Scientist: Which surface does this nanobody cover on the S4 domain-containing protein YaaA from Paenibacillus? Both chains are numbered sequentially.

Target: MSSVNPPEDNRKDEQALKPISIQTEYIKLDQFLKLADCVSTGGMAKALLQEGQVRVNGEPEERRGRKLYPGDTVEVEDNGSFEVTAGA

Starting nanobody: EVQLVESGGGLVQPGGSLTLSCAASGFTVSDYRMAWYRQAPGKKRELVAGVYTDGSTVYMDSVKGRFTISRDNAKNSVYLQMNSLRAEDTAVYYCAAYWLTSGGRLKFYWGQGTLVTVSS

Here is the predicted structure of the unmutated complex.
Amino acid sequence: MSSVNPPEDNRKDEQALKPISIQTEYIKLDQFLKLADCVSTGGMAKALLQEGQVRVNGEPEERRGRKLYPGDTVEVEDNGSFEVTAGA
Amino acid sequence: EVQLVESGGGLVQPGGSLTLSCAASGFTVSDYRMAWYRQAPGKKRELVAGVYTDGSTVYMDSVKGRFTISRDNAKNSVYLQMNSLRAEDTAVYYCAAYWLTSGGRLKFYWGQGTLVTVSS
Repeated sequence: MSSVNPPEDNRKDEQALKPISIQTEYIKLDQFLKLADCVSTGGMAKALLQEGQVRVNGEPEERRGRKLYPGDTVEVEDNGSFEVTAGA
Repeated sequence: EVQLVESGGGLVQPGGSLTLSCAASGFTVSDYRMAWYRQAPGKKRELVAGVYTDGSTVYMDSVKGRFTISRDNAKNSVYLQMNSLRAEDTAVYYCAAYWLTSGGRLKFYWGQGTLVTVSS
């Protein structure tokens, strides 16, 4: 089971997605990348996006203005995988 | 082999209700994050609702109070109860399971989708 290597019975990853809390209804992807400490500037965010290094909900995303809501996932090549969460 | 099979889509009038079902095989639904996504023509796939392994849930704002995700571990299935349907809910709805692999990468498994059309 679990071939594309999902484990048929125990492939749960011990690492959790890193939660990134937002205090607003949504956050734009480029601001999210800065909030998650994947880049320090909007220019770096644009570069990551244009190089195809970012996936949202399992799909490649190049739009800086993509709106992200609680529950959305963001994977950044070489920086890890994150989940948008609602602030307390 | 991992499989997700959605059912329950159809044509419904605004204000109506539908229940979508997602039967899973090849894995245990309670061990993974399960979610419903939807994709309208010409748009990106968007998260509608999710249920985490601990049973907590998340919903997109436009469906809160109208849609309810649930998980039935005995049937290894996930459901989406959709009430007060609106034209903007028209989309193909996909069941998904996803998890973080040992390499730190997300892996998504998708069903084939079930069409929901809300039209007067």

Colleague: It lies across strands and loops dotted with glutamates, and reaches the target's N-terminal stretch. All structures and binding outcomes here are computed, not measured.

Scientist: What does the nanobody's framework replacement V58F do?

Colleague: The modelled interface deteriorates. V58 rests against target G71, whereas the phenylalanine variant has no reliable pose. A rigid ring may fit poorly so near the target's backbone.

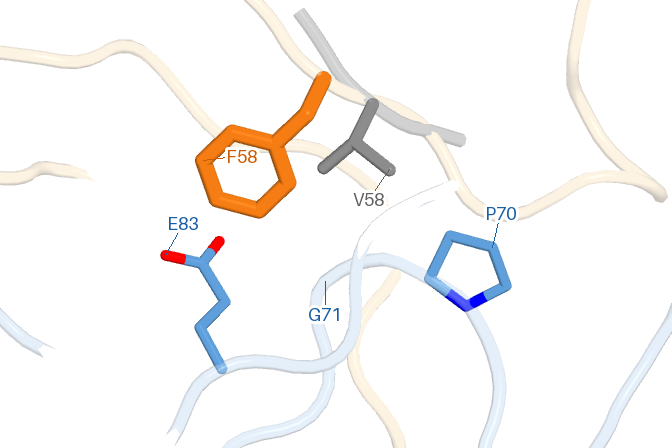
V58F near target P70, G71 and E83, with the old side chain gray, the new one orange and target residues blue. Each close-up shows one of several predicted models, with close polar atoms joined by dashes; the text goes by what most predictions agree on, which may be fewer bonds.

Scientist: And L100R, in CDR3?

Colleague: It is predicted to destabilize the complex. L100 only grazes target D13, A16, L17 and S81. With arginine the nanobody cannot be placed confidently, so the cause is unclear.

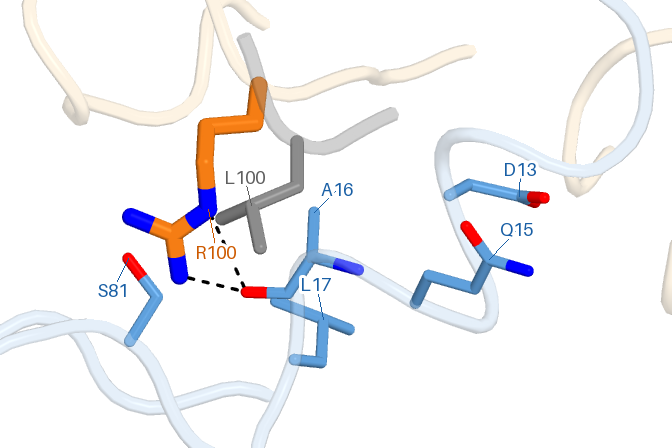
L100R beside target D13, A16, L17 and S81.

Scientist: What about L100V?

Colleague: The modelled interface holds level. Valine settles against target D13 and L17, but binder L106 loses target L17 and binder K107 loses target V4. Gains and losses may cancel, and leucine stays.

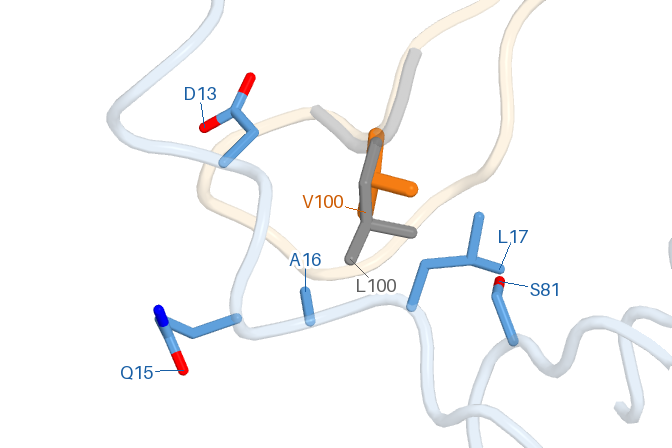
L100V beside target D13, A16, L17 and S81.

Scientist: How does Y52P fare in CDR2?

Colleague: The modelled interface deteriorates. Y52 lies against target E83 and hydrogen-bonds to it. Proline cannot donate that bond and restricts the backbone, which may explain why no dependable pose emerges.

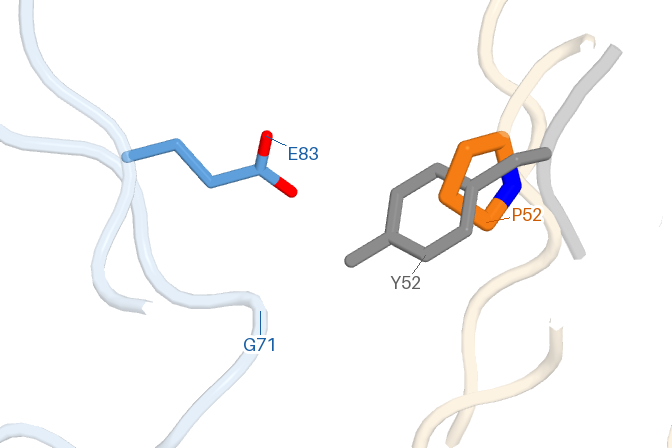
Y52P with target G71 and E83.

Scientist: What comes of V58M?

Colleague: Predicted stability is about the same. Methionine keeps the contact with target G71, perhaps because it bends where phenylalanine cannot, while binder K107 loses target V4. The starting design remains the running best.

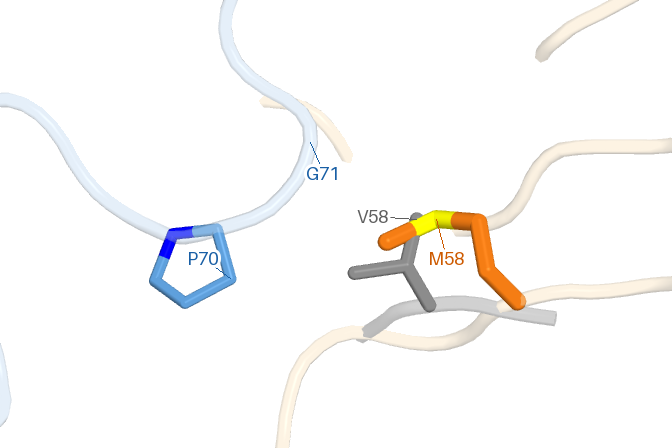
V58M with target P70 and G71.

Scientist: And G26F, in CDR1?

Colleague: The modelled interface is no better or worse. Glycine skims target E8. Phenylalanine meets target V4 instead, but binder Y109 loses that same residue, suggesting a mere exchange of partners. Glycine stays.

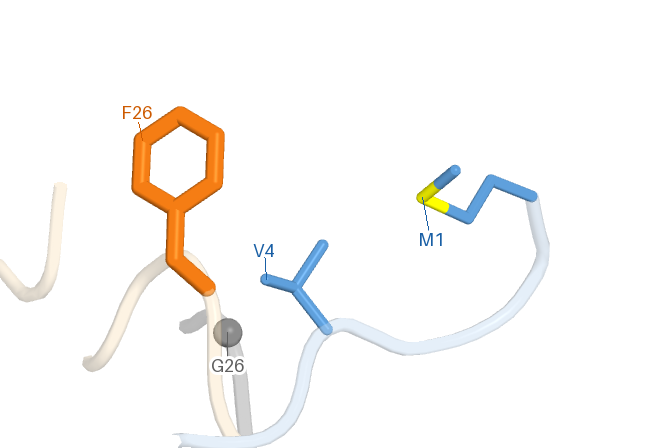
G26F near target M1 and V4.

Scientist: What does R33F do in that loop?

Colleague: It is predicted to destabilize the complex. R33 leans on target L17 and forms a salt bridge with target E83. Phenylalanine gives no trustworthy pose, plausibly because it offers nonpolar surface without the charge.

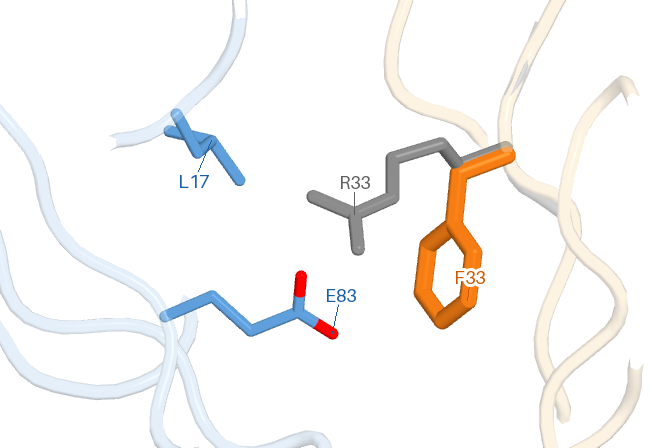
R33F laid onto the earlier pose, with target L17 and E83.

Scientist: How does the round with L100Y go?

Colleague: The modelled interface deteriorates. Leucine's faint contacts around target A16 and L17 give way to an uncertain placement. The larger ring may be hard to accommodate in this particular design.

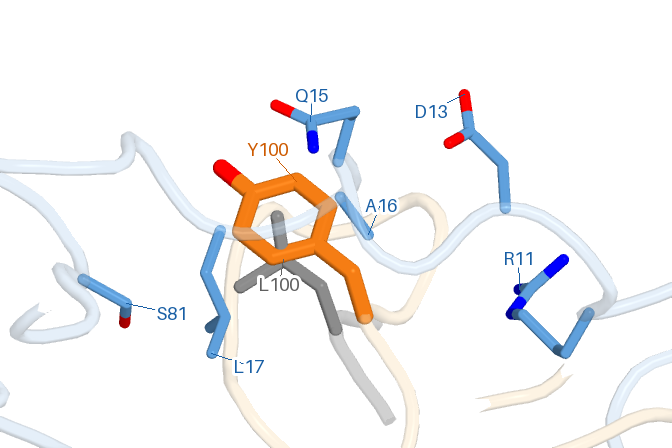
L100Y among target D13, Q15, A16, L17 and S81.

Scientist: What about Y52R?

Colleague: The modelled interface improves, making this the running best. Tyrosine's hydrogen bond and packing with target E83 become a salt bridge, alongside the one from binder R33. Charge pairing probably outweighs a new, potentially repulsive approach of binder R105 to target R55.

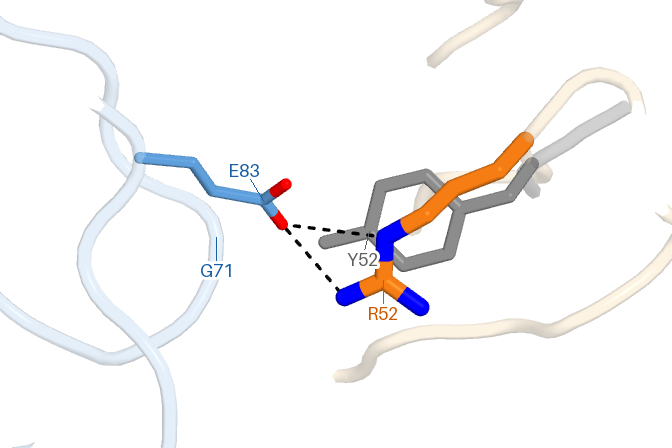
Y52R with target G71 and E83.

Scientist: And W99R, in CDR3?

Colleague: It is predicted to stabilize the complex, so the running best becomes Y52R+W99R. Tryptophan lies against target P6 and N10, while arginine only brushes target E14. Binder V2 also loses target N5 and P6, and binder Y32 loses P6. These contacts don't explain the gain, though a positive charge may suit this largely acidic stretch.

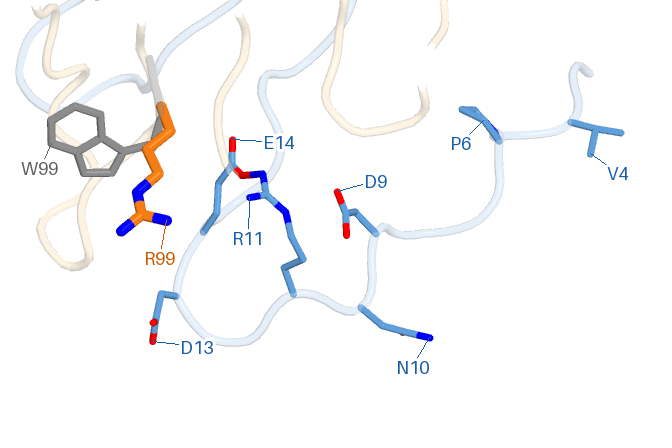
W99R near target P6, N10, D13 and E14.

Scientist: What happens with R33L?

Colleague: The modelled interface deteriorates sharply. Arginine's contacts with target L17 and E83 give way to no credible pose. Leucine, like phenylalanine, cannot form the salt bridge, so hydrophobicity alone seems insufficient here.

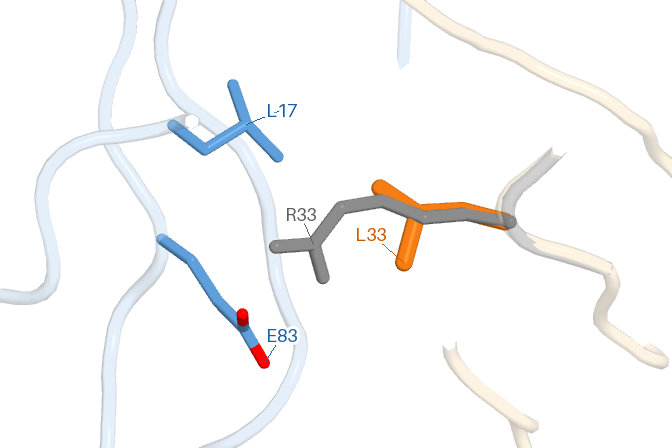
R33L laid onto the earlier pose, with target L17 and E83.

Scientist: How about F108W, in CDR3?

Colleague: The modelled interface improves, and the replacement joins the running best. Tryptophan keeps phenylalanine's contacts with target N57 and G58, reaches target T73 and hydrogen-bonds to target E75. Its broader ring and indole NH probably suit this polar patch.

The pose also shifts, which may contribute. Binder R45 gains packing against target E59, binder L106 meets target E75, and the backbone of binder G104 bonds to target S81, while binder L100 leaves target Q15.

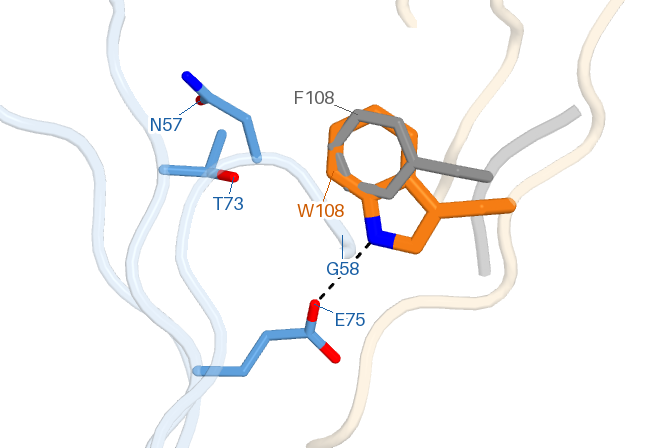
F108W with target N57, G58, T73 and E75.

Scientist: What does L106H do nearby?

Colleague: It is predicted to destabilize the complex severely. L106 nestles against target T73, E75 and S81, with a backbone hydrogen bond to E75. Histidine leaves the pose unresolved, perhaps because a flat, polar ring cannot reproduce that fit.

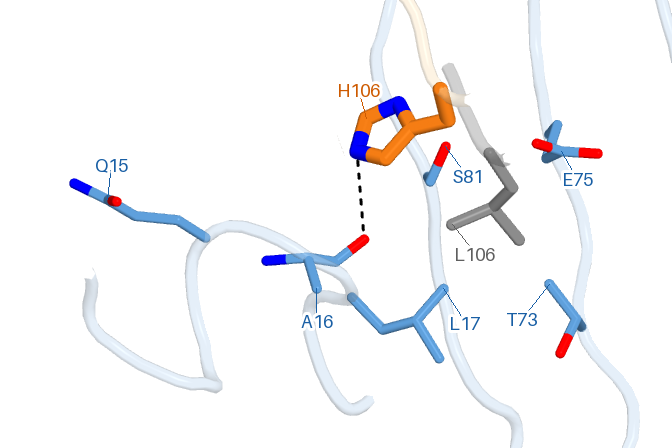
L106H among target L17, T73, E75 and S81.

Scientist: And L106Y?

Colleague: The modelled interface deteriorates just as clearly, by a large margin, and no reliable pose replaces leucine's fit against target T73, E75 and S81. Both results suggest that these strands prefer an aliphatic side chain here to a polar ring.

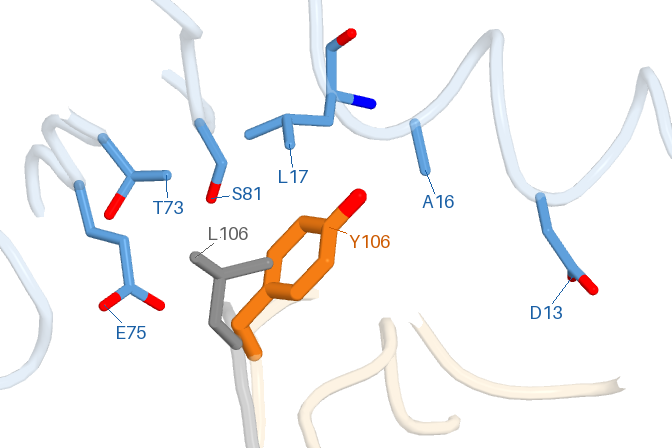
L106Y among target L17, T73, E75 and S81.

Scientist: What does L100Y do on the present running best?

Colleague: Predicted stability hardly changes, so it isn't carried forward. Leucine now contacts target A16, and tyrosine adds target S81. The pose shifts, bringing a hydrogen bond between the backbones of binder G103 and target D78, and a backbone hydrogen bond between binder R105 and target S81. A replacement that was unfavorable earlier is thus tolerated in this setting, though its extra contacts bring no net gain.

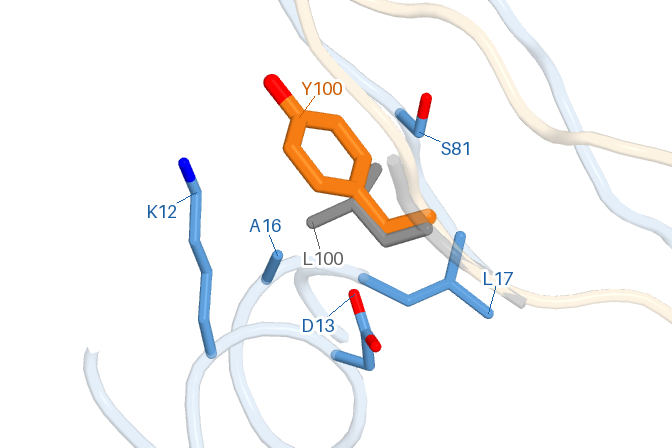
L100Y near target K12, D13, A16, L17 and S81.

Scientist: And L100V in this setting?

Colleague: The modelled interface again holds steady. Valine keeps target A16 and adds target L17, while binder R45 loses its packing against target E59, possibly offsetting that. Leucine stays.

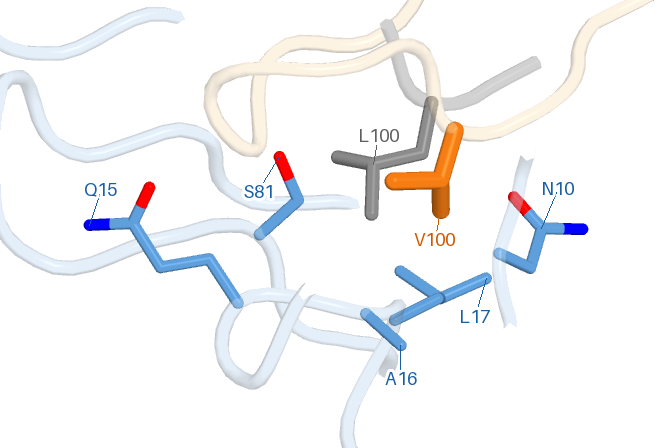
L100V near target Q15, A16, L17 and S81.

Scientist: What about T53Y, in CDR2?

Colleague: It is predicted to destabilize the complex. Threonine scarcely reaches target D13, and tyrosine is similarly marginal against target E14. Such faint contacts don't account for the decline.

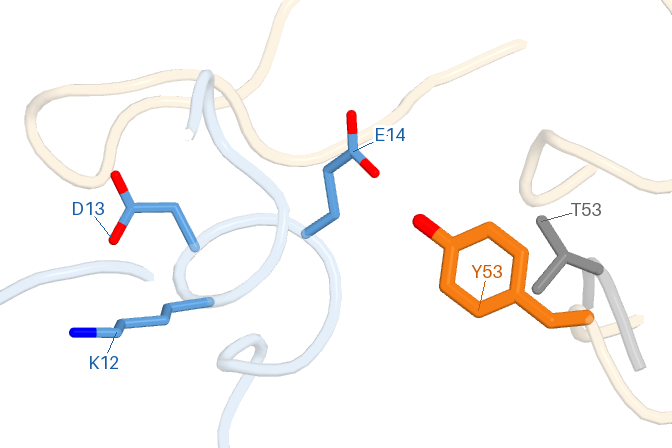
T53Y with target K12, D13 and E14.

Scientist: Which design comes out best overall?

Colleague: Y52R+W99R+F108W. Its modelled interface improves greatly over the start, although the predicted interface carries only moderate confidence.

Final nanobody: EVQLVESGGGLVQPGGSLTLSCAASGFTVSDYRMAWYRQAPGKKRELVAGVRTDGSTVYMDSVKGRFTISRDNAKNSVYLQMNSLRAEDTAVYYCAAYRLTSGGRLKWYWGQGTLVTVSS

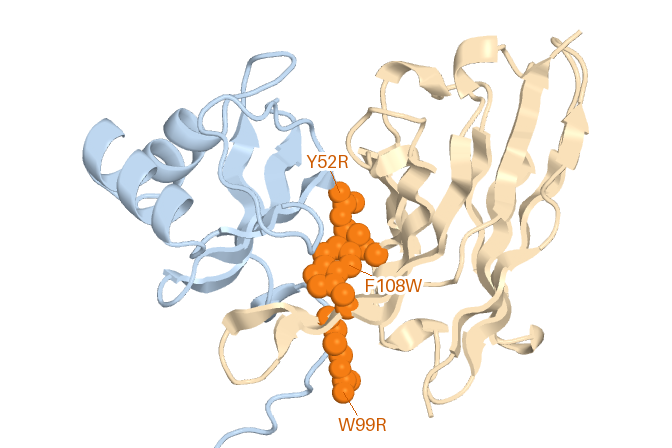
The whole final complex, with the target pale blue, the binder pale orange and the side chains of Y52R+W99R+F108W as orange spheres.

Scientist: So what does this target want from a binder?

Colleague: The predictions favor positive charge facing its glutamates, especially binder R33 and R52 at target E83. Binder R45 and R105 also pair with target E59 and E77, respectively, though no round tests them. In CDR3, the predictions favor leucine at 106 against target T73, E75 and S81, and tryptophan at 108 to cover target N57, G58 and T73 while bonding to E75. Arginine is preferred to tryptophan at binder position 99, for uncertain reasons.

Binder position 58 accepts valine or methionine against target G71. Position 100 accepts leucine or valine, with tyrosine tolerated only in the later design. On the binder, the predictions argue against swapping R33 for a hydrophobic residue or L106 for a polar ring, and against proline at 52, tyrosine at 53, phenylalanine at 58 and arginine at 100.